Substitutions in a minibinder against a Myb/SANT-like protein

The target was a Myb/SANT-like domain-containing protein from Lamiales.

Target sequence: MAGVLPGYGHRGQGGDFQLLKMMVEEIERGDYTPGSTFRKESELYVYEKFRSVFGRVHSDRLLKSRLQILSRKYKTFSEMMNKPGISWDMKKNVVYGNEKLLREKYKYRCRYGHYYGEKHFDLMCQVFESGVKFN

Starting binder: MTAKEAAEKFVEWAKERAKSNGLTLKIYLDSFLESGKDDFMQDIDLSDEQKDEFDRLVEEVKASL

Folding the sequences together gives this model.
């Protein structure tokens, strides 16, 4: 789905959502095979799509850094989901269960994953579990 | 920490993030408000009531820009 206007419904989910969505679309468009590396031209194409929605001032460096942060958020939340005694609510993208264990390992980050969740976890999975390598 | 203190610290944190990325605070918040709040809040513990007040205060700052 392409972003149309600032403040329209699509921007209301913010830059992370749109960036992940554009990555999913580009992975599909680029006919990637598992194990291949995300091509530079695809990366640049995604950044241009992002700038068409959010403005020209969003540099390549900023957007690459944001994707790296999203990758780390994905890894952390995935790790929480896989702890013994922890369950995942797929509709809300939150974890629950052994709260003491989560607090010991993740401190306040378990609270964020437990109460607020990763709103975009489904898209994160589509990008980061695609088999495509991101550098 | 109170919701007000958290909101003030978030605004200062967001100003630094915007500056280091070549953005004004307004553009940063227009693009990444929810992402920024998520990133900032990973290491703080706010109750649901405090989170609601934090969100309201941050929106007031955004509206003033």
């Amino acid at each position: 789905m392409a972003g149309v206007l600032p403040g329209y419904g699509h921007r209301g989910q913010g830059g992370d959502f749109q960036l992940l969505k554009m990555m999913v679309e580009e992975i599909e468009r680029g006919d990637y095979t598992p194990g291949s590396t995300f091509r530079k031209e695809s990366e640049l194409y995604v950044y241009e799509k992002f700038r068409s929605v959010f403005g020209r001032v969003h540099s390549d460096r900023l957007l690459k850094s944001r994707l790296q942060i999203l990758s780390r958020k994905y890894k952390t939340f995935s790790e929480m989901m896989n702890k013994p005694g922890i369950s995942w609510d797929m509709k809300k993208n939150v974890v629950y269960g052994n709260e003491k264990l989560l607090r010991e390992k993740y401190k306040y980050r378990c609270r964020y994953g437990h109460y607020y969740g990763e709103k975009h976890f489904d898209l994160m999975c589509q990008v980061f579990e695609s088999g495509v390598k991101f550098n | 920490m109170t919701a007000k203190e958290a909101a003030e610290k978030f605004v200062e944190w967001a100003k630094e993030r915007a500056k280091s990325n070549g953005l004004t605070l307004k553009i940063y918040l227009d693009s990444f408000l929810e992402s920024g709040k998520d990133d900032f809040m990973q290491d703080i513990d706010l109750s649901d009531e405090q989170k609601d007040e934090f969100d309201r205060l941050v929106e007031e700052v955004k509206a003033s820009l």

Every structure and binding change described here came from computation, and none was measured in the lab.

The first variant combined S20E, M41L and K51V. In the binder, Ser20 on helix 1 grazed target Arg61, while Met41 on helix 2 and Lys51 on helix 3 rested against target Tyr116. Predicted affinity fell, so the start remained the working design. Leu41 added a backbone hydrogen bond to target Arg111 and Val51 reached target Tyr115, but the binder shifted and its Asp38 lost a salt bridge to target Lys119, which may have offset those gains.

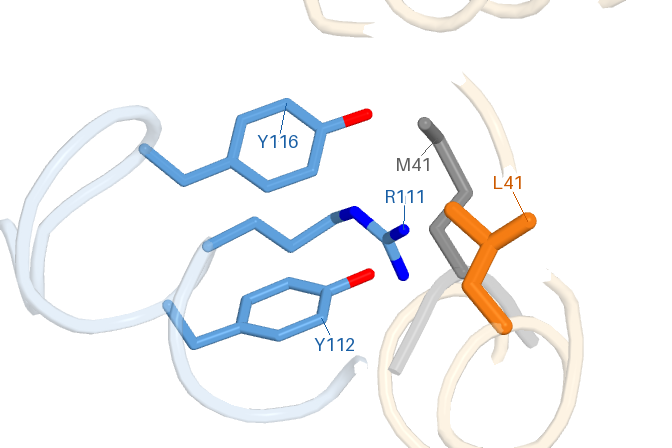
M41L near target Arg111, Tyr112 and Tyr116, with the old side chain gray, the new one orange and target residues blue. The close-ups each come from a single predicted structure, whose polar contacts are dashed; the discussion ignores those that don't recur across predictions.

Next came S20Y, F32Q and M41Y. Besides the contacts of Ser20 and Met41, this involved Phe32 on helix 2, which lay against target Gly15, Phe50, His58, Leu62 and Arg66. With these introduced, the model predicted far looser binding and could not place the binder reliably. Putting a polar amide in a largely hydrophobic site was a plausible cause, though the tyrosines could also have contributed.

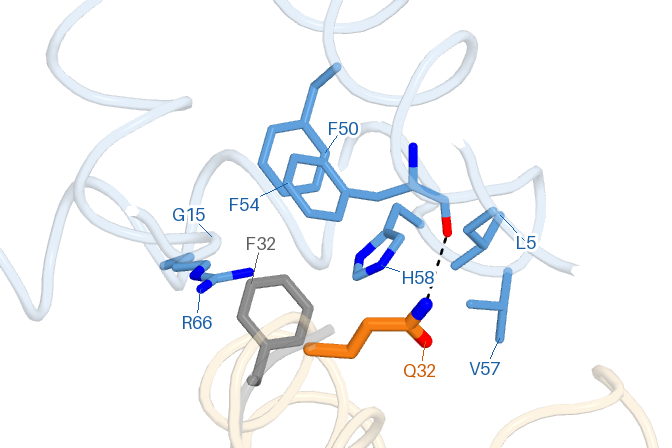
F32Q with target Gly15, Phe50, Phe54, His58 and Arg66.

I27T, Q42E and D55E were tried together. On helix 2, Ile27 touched target Val57 and Gln42 met target Arg109, including through a backbone hydrogen bond; Asp55 on helix 3 had no lasting contact. Predicted affinity rose, and this became the working design. Glu42 formed salt bridges with target Arg72, Lys73 and Arg109, while Thr27 made only slight contact and Glu55 none that persisted. An acid facing that basic cluster was the likeliest explanation, though it was not tested alone.

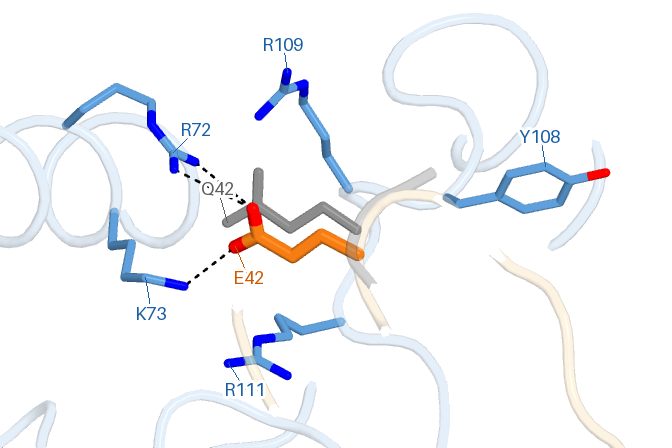
Q42E among target Arg72, Lys73, Tyr108, Arg109 and Arg111.

N21F changed a helix 1 asparagine that lay against target Leu62. Predicted binding surpassed that of the working design, and the substitution was kept. Phe21 covered target Arg61 as well as Leu62, although binder Leu23 lost touch with Leu62. The ring probably suited a surface made of a leucine and the hydrocarbon stretch of an arginine better than a small amide did.

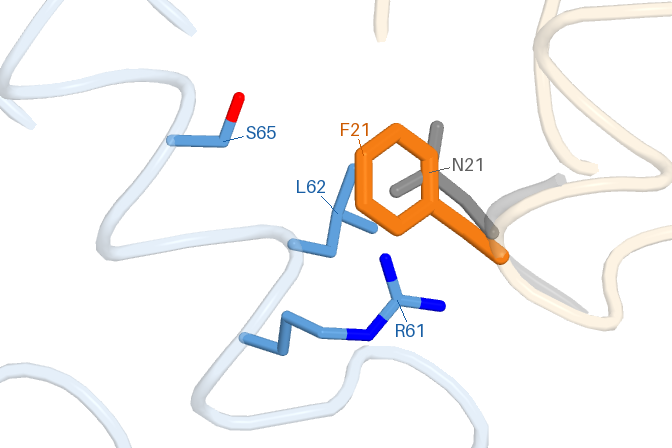
N21F beside target Arg61, Leu62 and Ser65.

F21K, S35Q and D39E then altered Phe21 and two helix 2 residues: Ser35, hydrogen bonded to target Asp16, and Asp39, salt bridged to target Arg66 and Lys73. Adding them made the expected binding much weaker, with no dependable docking, and they were dropped. Lysine may have been repelled by target Arg61, and the longer side chains at 35 and 39 may have fitted poorly.

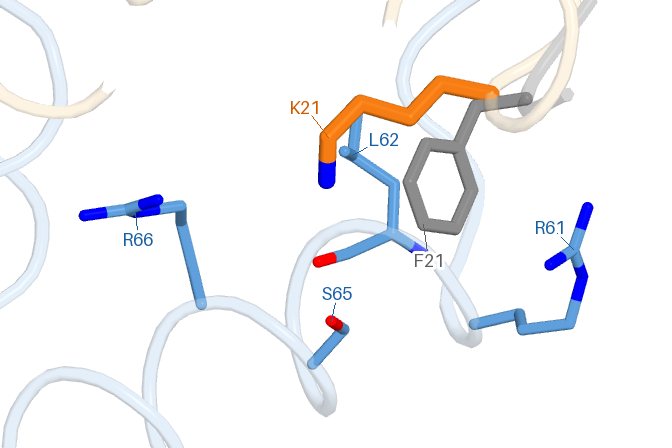
F21K, laid onto the earlier design's pose, with target Arg61, Leu62, Ser65 and Arg66.

Another variant carried F21M, D45Q and D48Y. Phe21 covered target Arg61 and Leu62, loop residue Asp45 brushed target Arg103, and Asp48 on helix 3 skimmed target His114 and Tyr115. The affinity prediction was a steep decline from the working design. In a shifted pose, Gln45 reached target Cys110, but Met21 held only Leu62 and binder Ser20 lost its backbone hydrogen bond to Arg61. A flexible chain perhaps could not replace the ring, and removing two acids near a basic target may have added to the cost.

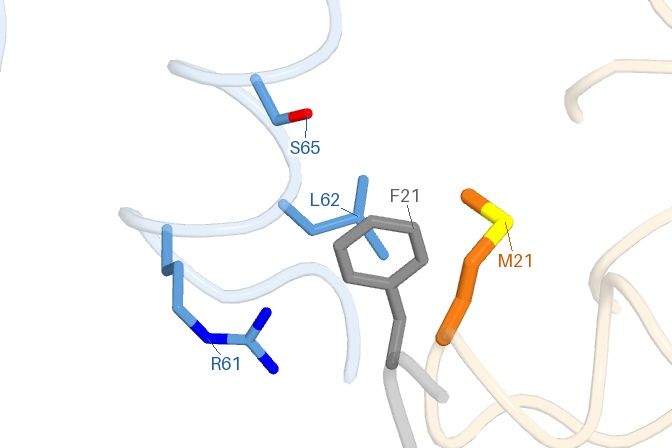
F21M beside target Arg61, Leu62 and Ser65.

F21P, S35E and L46Q changed Phe21 and Ser35 again, along with loop residue Leu46, whose backbone hydrogen bonded to target Tyr115. With the binder carrying these, predicted affinity fell sharply and no trustworthy complex emerged. Proline could have distorted helix 1 as well as removing the ring, and Glu35 would have brought negative charge up to target Asp16.

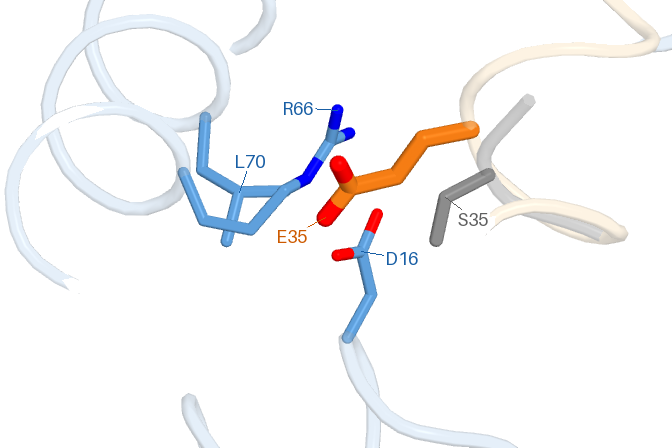
S35E, laid onto the earlier design's pose, with target Asp16, Arg66 and Leu70.

L23Y, E42D and K51L followed. Loop residue Leu23 rested on target Val57, Glu42 paired with target Arg72, Lys73 and Arg111, and Lys51 lay along target Tyr115 and Tyr116. Introducing the three gave far looser modelled binding and left the binder's position uncertain. Aspartate kept the charge at 42 but may have lacked the reach, and tyrosine may have been too bulky at 23.

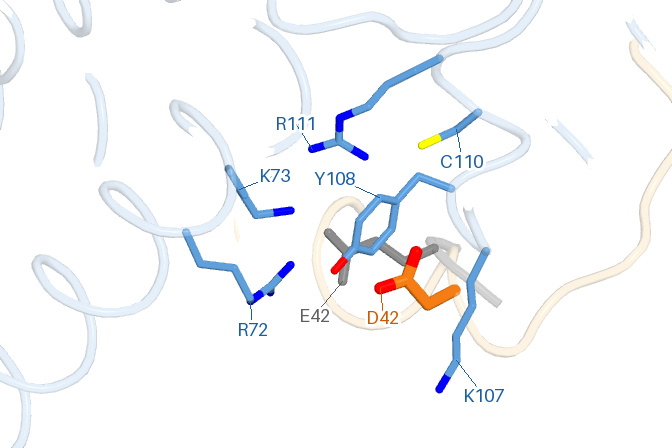
E42D, laid onto the earlier design's pose, with target Arg72, Lys73, Tyr108 and Arg111.

D38V alone replaced a helix 2 aspartate that only lightly met target Lys73 and Tyr116. Through this one change, predicted affinity dropped a long way, and the model found no convincing placement. The sparse contacts did not explain so large an effect. The negative charge may have mattered near the target's basic residues, or the branched valine may have sat badly in the helix.

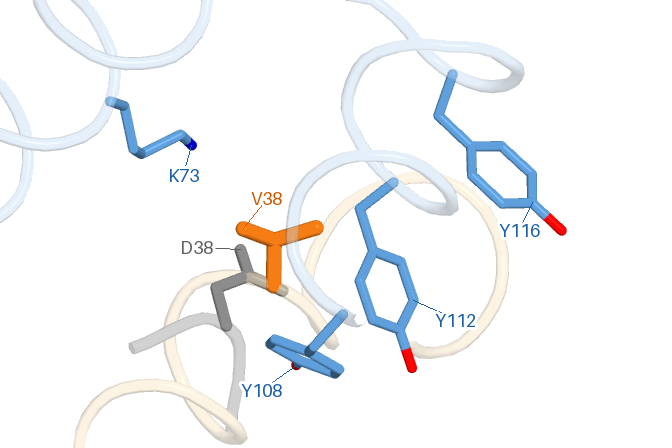
D38V with target Lys73, Tyr108, Tyr112 and Tyr116.

F21G, D38E and D45Q revisited the ring on target Arg61 and Leu62 and the aspartates lightly touching target Lys73 and Arg103. Predicted binding trailed the working design's by a wide margin. Gly21 scarcely reached Leu62, binder Ser20 lost its hydrogen bond to Arg61, and neither Glu38 nor Gln45 held a contact. Losing the ring was a likely factor, and keeping an acid at 38 did not rescue the combination.

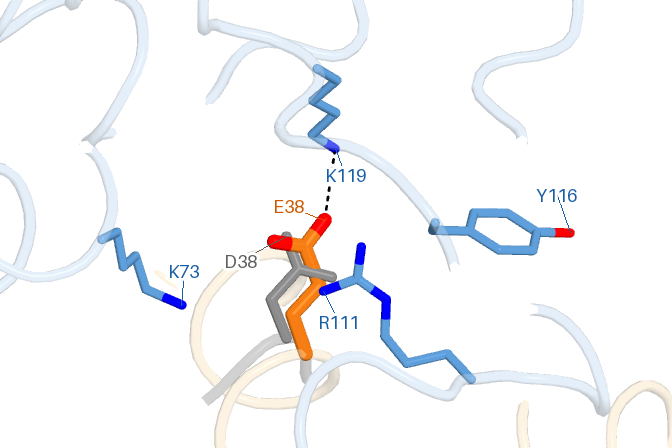
D38E with target Lys73, Arg111, Tyr116 and Lys119.

S31T, G36A and K37M all fell on helix 2. Ser31 hydrogen bonded to target His58 and, backbone to backbone, to target Gly15; the other two had no persistent contacts. Adding them was predicted to tighten binding, and all three entered the working design. Thr31 kept those hydrogen bonds and also met target Phe50 and Phe54, suggesting that its extra methyl group filled hydrophobic space. Ala36 and Met37 stayed off the target but may have helped by stabilizing the helix.

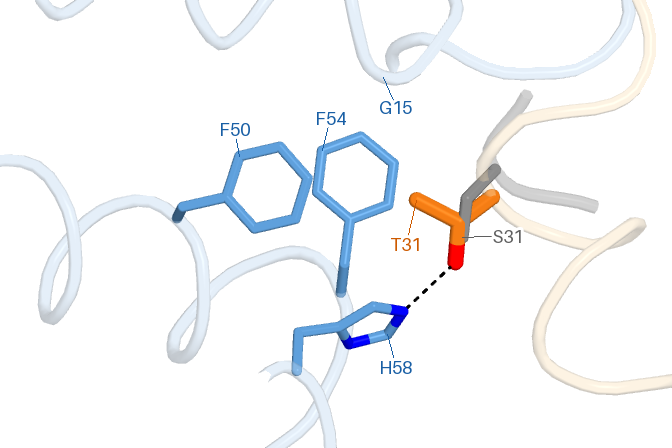
S31T with target Gly15, Phe50, Phe54 and His58.

In the L29M, S35A and E49V variant, only Ser35 had a regular partner, target Asp16; Leu29 on helix 2 and Glu49 on helix 3 had none. The computed result was a large decline in affinity, without a reliable bound structure. Alanine could not make serine's hydrogen bond, but effects of the other substitutions on the binder's fold were just as possible.

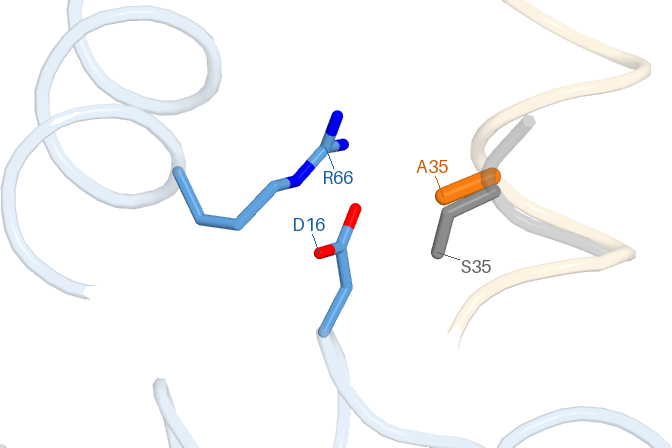
S35A, laid onto the earlier design's pose, with target Asp16 and Arg66.

L29N, E49Q and D52N changed Leu29 and two helix 3 acids, none in sustained contact with the target. With these in place, predicted affinity fell heavily. The new residues also stayed clear, yet the binder moved and its Phe21 lost contact with target Ser65. The cause was presumably indirect, perhaps poorer internal packing or reduced negative charge.

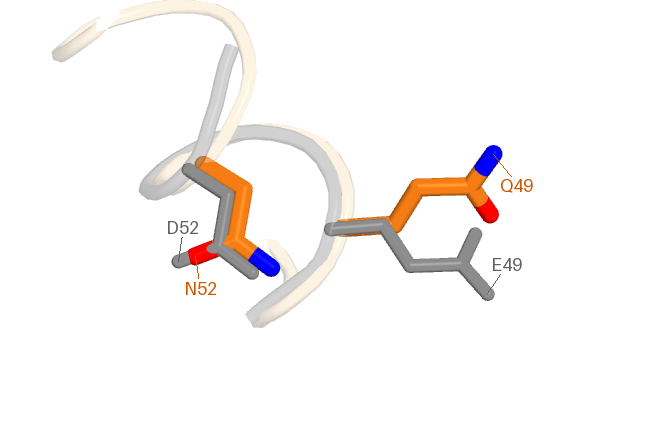
D52N and E49Q, with the old binder laid onto the new pose and no target residue near enough to draw.

F21Y, L33A and E42D came next. Phe21 lay against target Arg61, Leu62 and Ser65, Leu33 on helix 2 had no regular partner, and Glu42 bridged target Arg72 and Lys73. Introducing them loosened the predicted binding. Tyr21 preserved the ring's contacts with Arg61 and Leu62 and hydrogen bonded to Ser65, whereas Asp42 traded its earlier partners for target Arg109. That pointed toward the shorter acid, though Ala33 might also have weakened the fold.

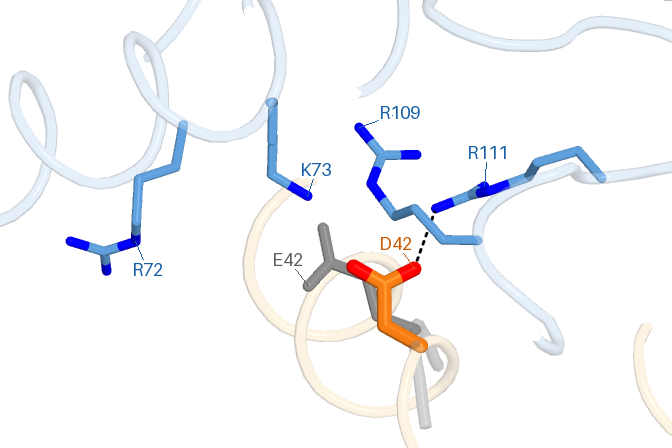
E42D with target Arg72, Lys73, Arg109 and Arg111.

F32L, E34V and L46F involved Phe32, set against target Gly15, Phe50, Leu62 and Arg66; Glu34 on helix 2, salt bridged to target Lys119; and Leu46, by then without a stable contact. Modified this way, the binder had far lower predicted affinity and no credible docked position. A smaller anchor and the loss of a charge pair could both have contributed.

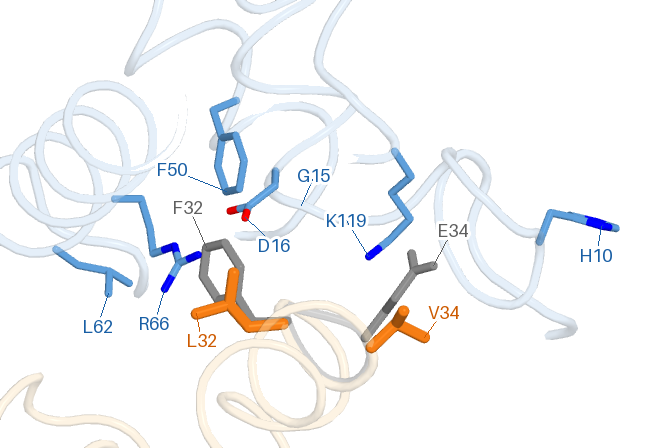
F32L and E34V, laid onto the earlier design's pose, with target Gly15, Phe50, Leu62, Arg66 and Lys119.

F32L was also combined with D38Y and E42D. Phe32 occupied the same site, Asp38 now paired with target Lys119, and Glu42 with target Arg72 and Lys73. Modelled binding fell short of the working design's. The binder shifted, and Tyr38 spread across target Ile69, Arg72, Lys73, Arg109 and Tyr112 and hydrogen bonded to Thr76. However, Leu32 and binder Thr31 both lost target Gly15 and Phe50, and Asp42 again bridged only Arg109. The tyrosine's new contacts apparently could not compensate.

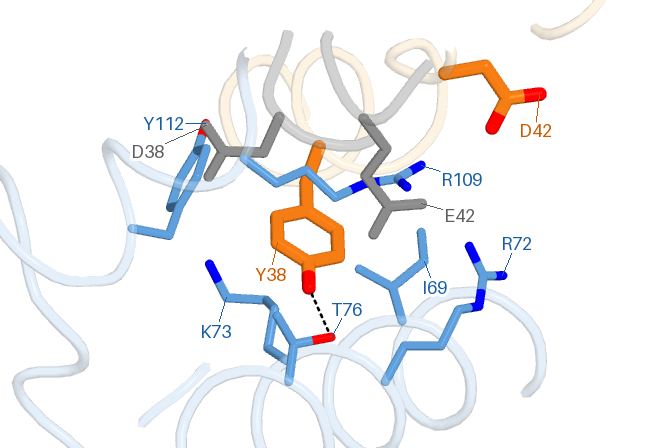
D38Y and E42D, with the old binder laid onto the new pose, near target Ile69, Arg72, Lys73, Thr76, Arg109 and Tyr112.

D48P, K51V and K62Y all lay on helix 3, where Asp48 grazed target Arg111, Lys51 grazed target Tyr116 and Lys62 had no firm contact. Adding them made little difference to predicted binding, and the working design stood. In an altered pose, Pro48 met target Tyr112, Val51 met Arg111 and Tyr62 met target Gly7. These contacts either added little or were balanced by costs elsewhere.

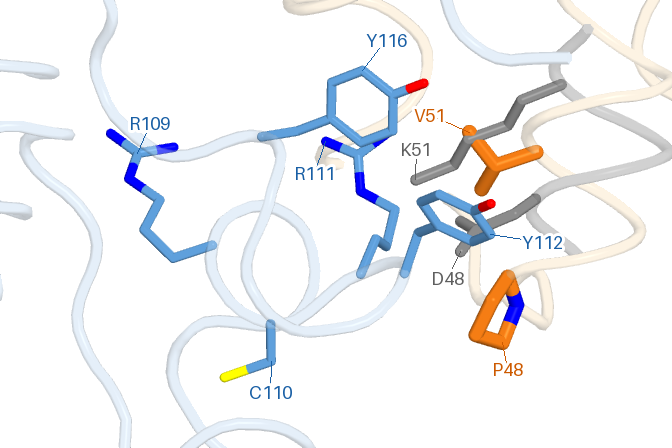
D48P and K51V near target Arg109, Arg111, Tyr112 and Tyr116.

F32K, L33F and L46S altered Phe32, in its site by target Phe50 and Leu62, and two leucines without steady target partners. The affinity prediction showed a large decline, and the complex could not be modelled with confidence. Lysine would have placed a positive charge among hydrophobic residues and beside target Arg66, a likely penalty whatever the other substitutions did.

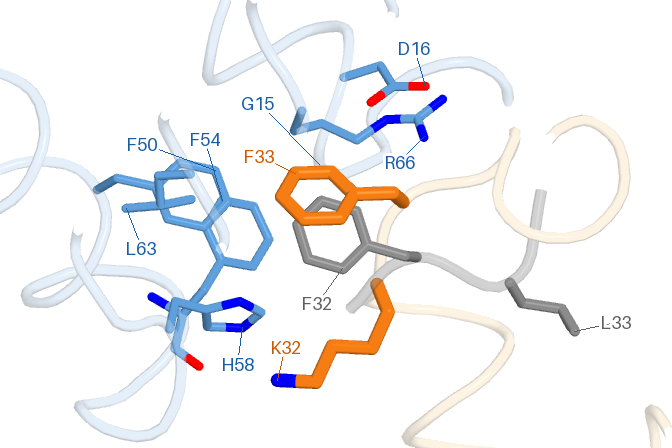
F32K and L33F, laid onto the earlier design's pose, with target Gly15, Phe50, Phe54, His58 and Arg66.

S35G, M41L and K51V were made together. Ser35 hydrogen bonded to target Asp16, Met41 had no consistent contact by this point, and Lys51 skimmed target Tyr116. With the binder carrying them, predicted affinity rose, and they were kept. Gly35 only brushed target Asp16 and Arg66, Leu41 brushed target Tyr108, and Val51 rested on target Arg111. Binder Asp38 gained salt bridges to target Lys73 and Arg109, though it also neared the like-charged Glu118. Glycine may have let helix 2 settle better, and the serine's hydrogen bond was evidently dispensable here. M41L and K51V had also appeared in the first variant, so their value seemed to depend on context.

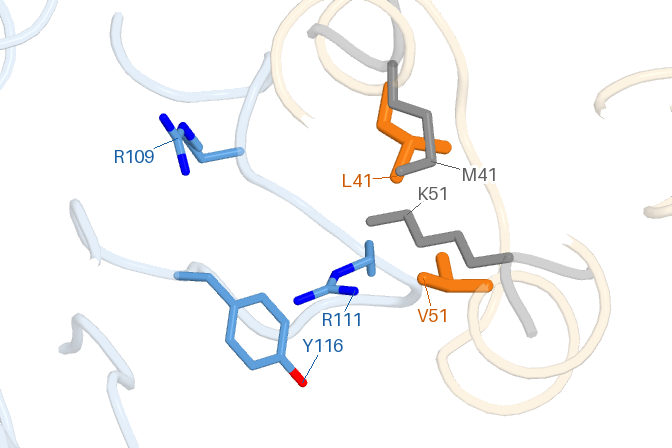
K51V and M41L near target Arg109, Arg111 and Tyr116.

That variant was the best overall, with a confidently modelled interface and predicted binding far better than the start's. It carried N21F, I27T, S31T, S35G, G36A, K37M, M41L, Q42E, K51V and D55E.

Final binder: MTAKEAAEKFVEWAKERAKSFGLTLKTYLDTFLEGAMDDFLEDIDLSDEQVDEFERLVEEVKASL

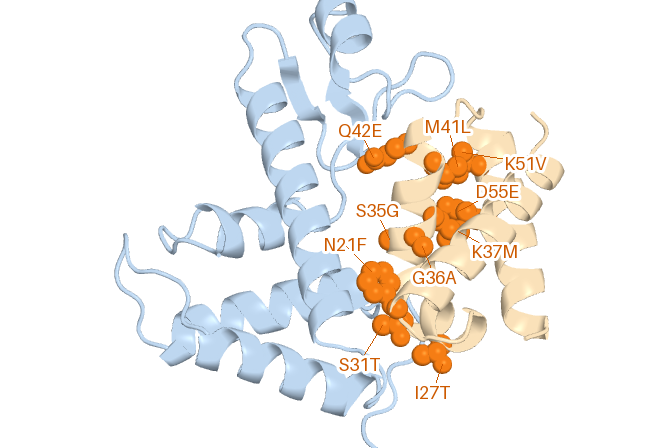
The final complex, with the target pale blue, the binder pale orange and side chains that differ from the start as orange spheres.

Taken together, the predictions favored a binder that covered the target's hydrophobic patch and presented acids to its basic face. The patch suited phenylalanine at binder position 21, over target Arg61 and Leu62, and at 32, against target Phe50 and Leu62. Threonine at 31 added contact with the target's phenylalanines while keeping its hydrogen bonds. On the charged side, binder Asp38, Asp39 and Glu42 engaged the cluster of target Arg66, Arg72, Lys73 and Arg109, and binder Glu34 paired with target Lys119. Position 35 did best with glycine, in combination with Leu41 and Val51.

The predictions disfavored nonaromatic residues at 21, polar or smaller ones at 32, shortening Glu42 to aspartate, replacing Asp38, and long side chains at 35. Even residues away from the target, such as binder Leu29, were not obviously free to change. Only N21F and D38V were tested singly, so the other preferences remained inferences from combined substitutions.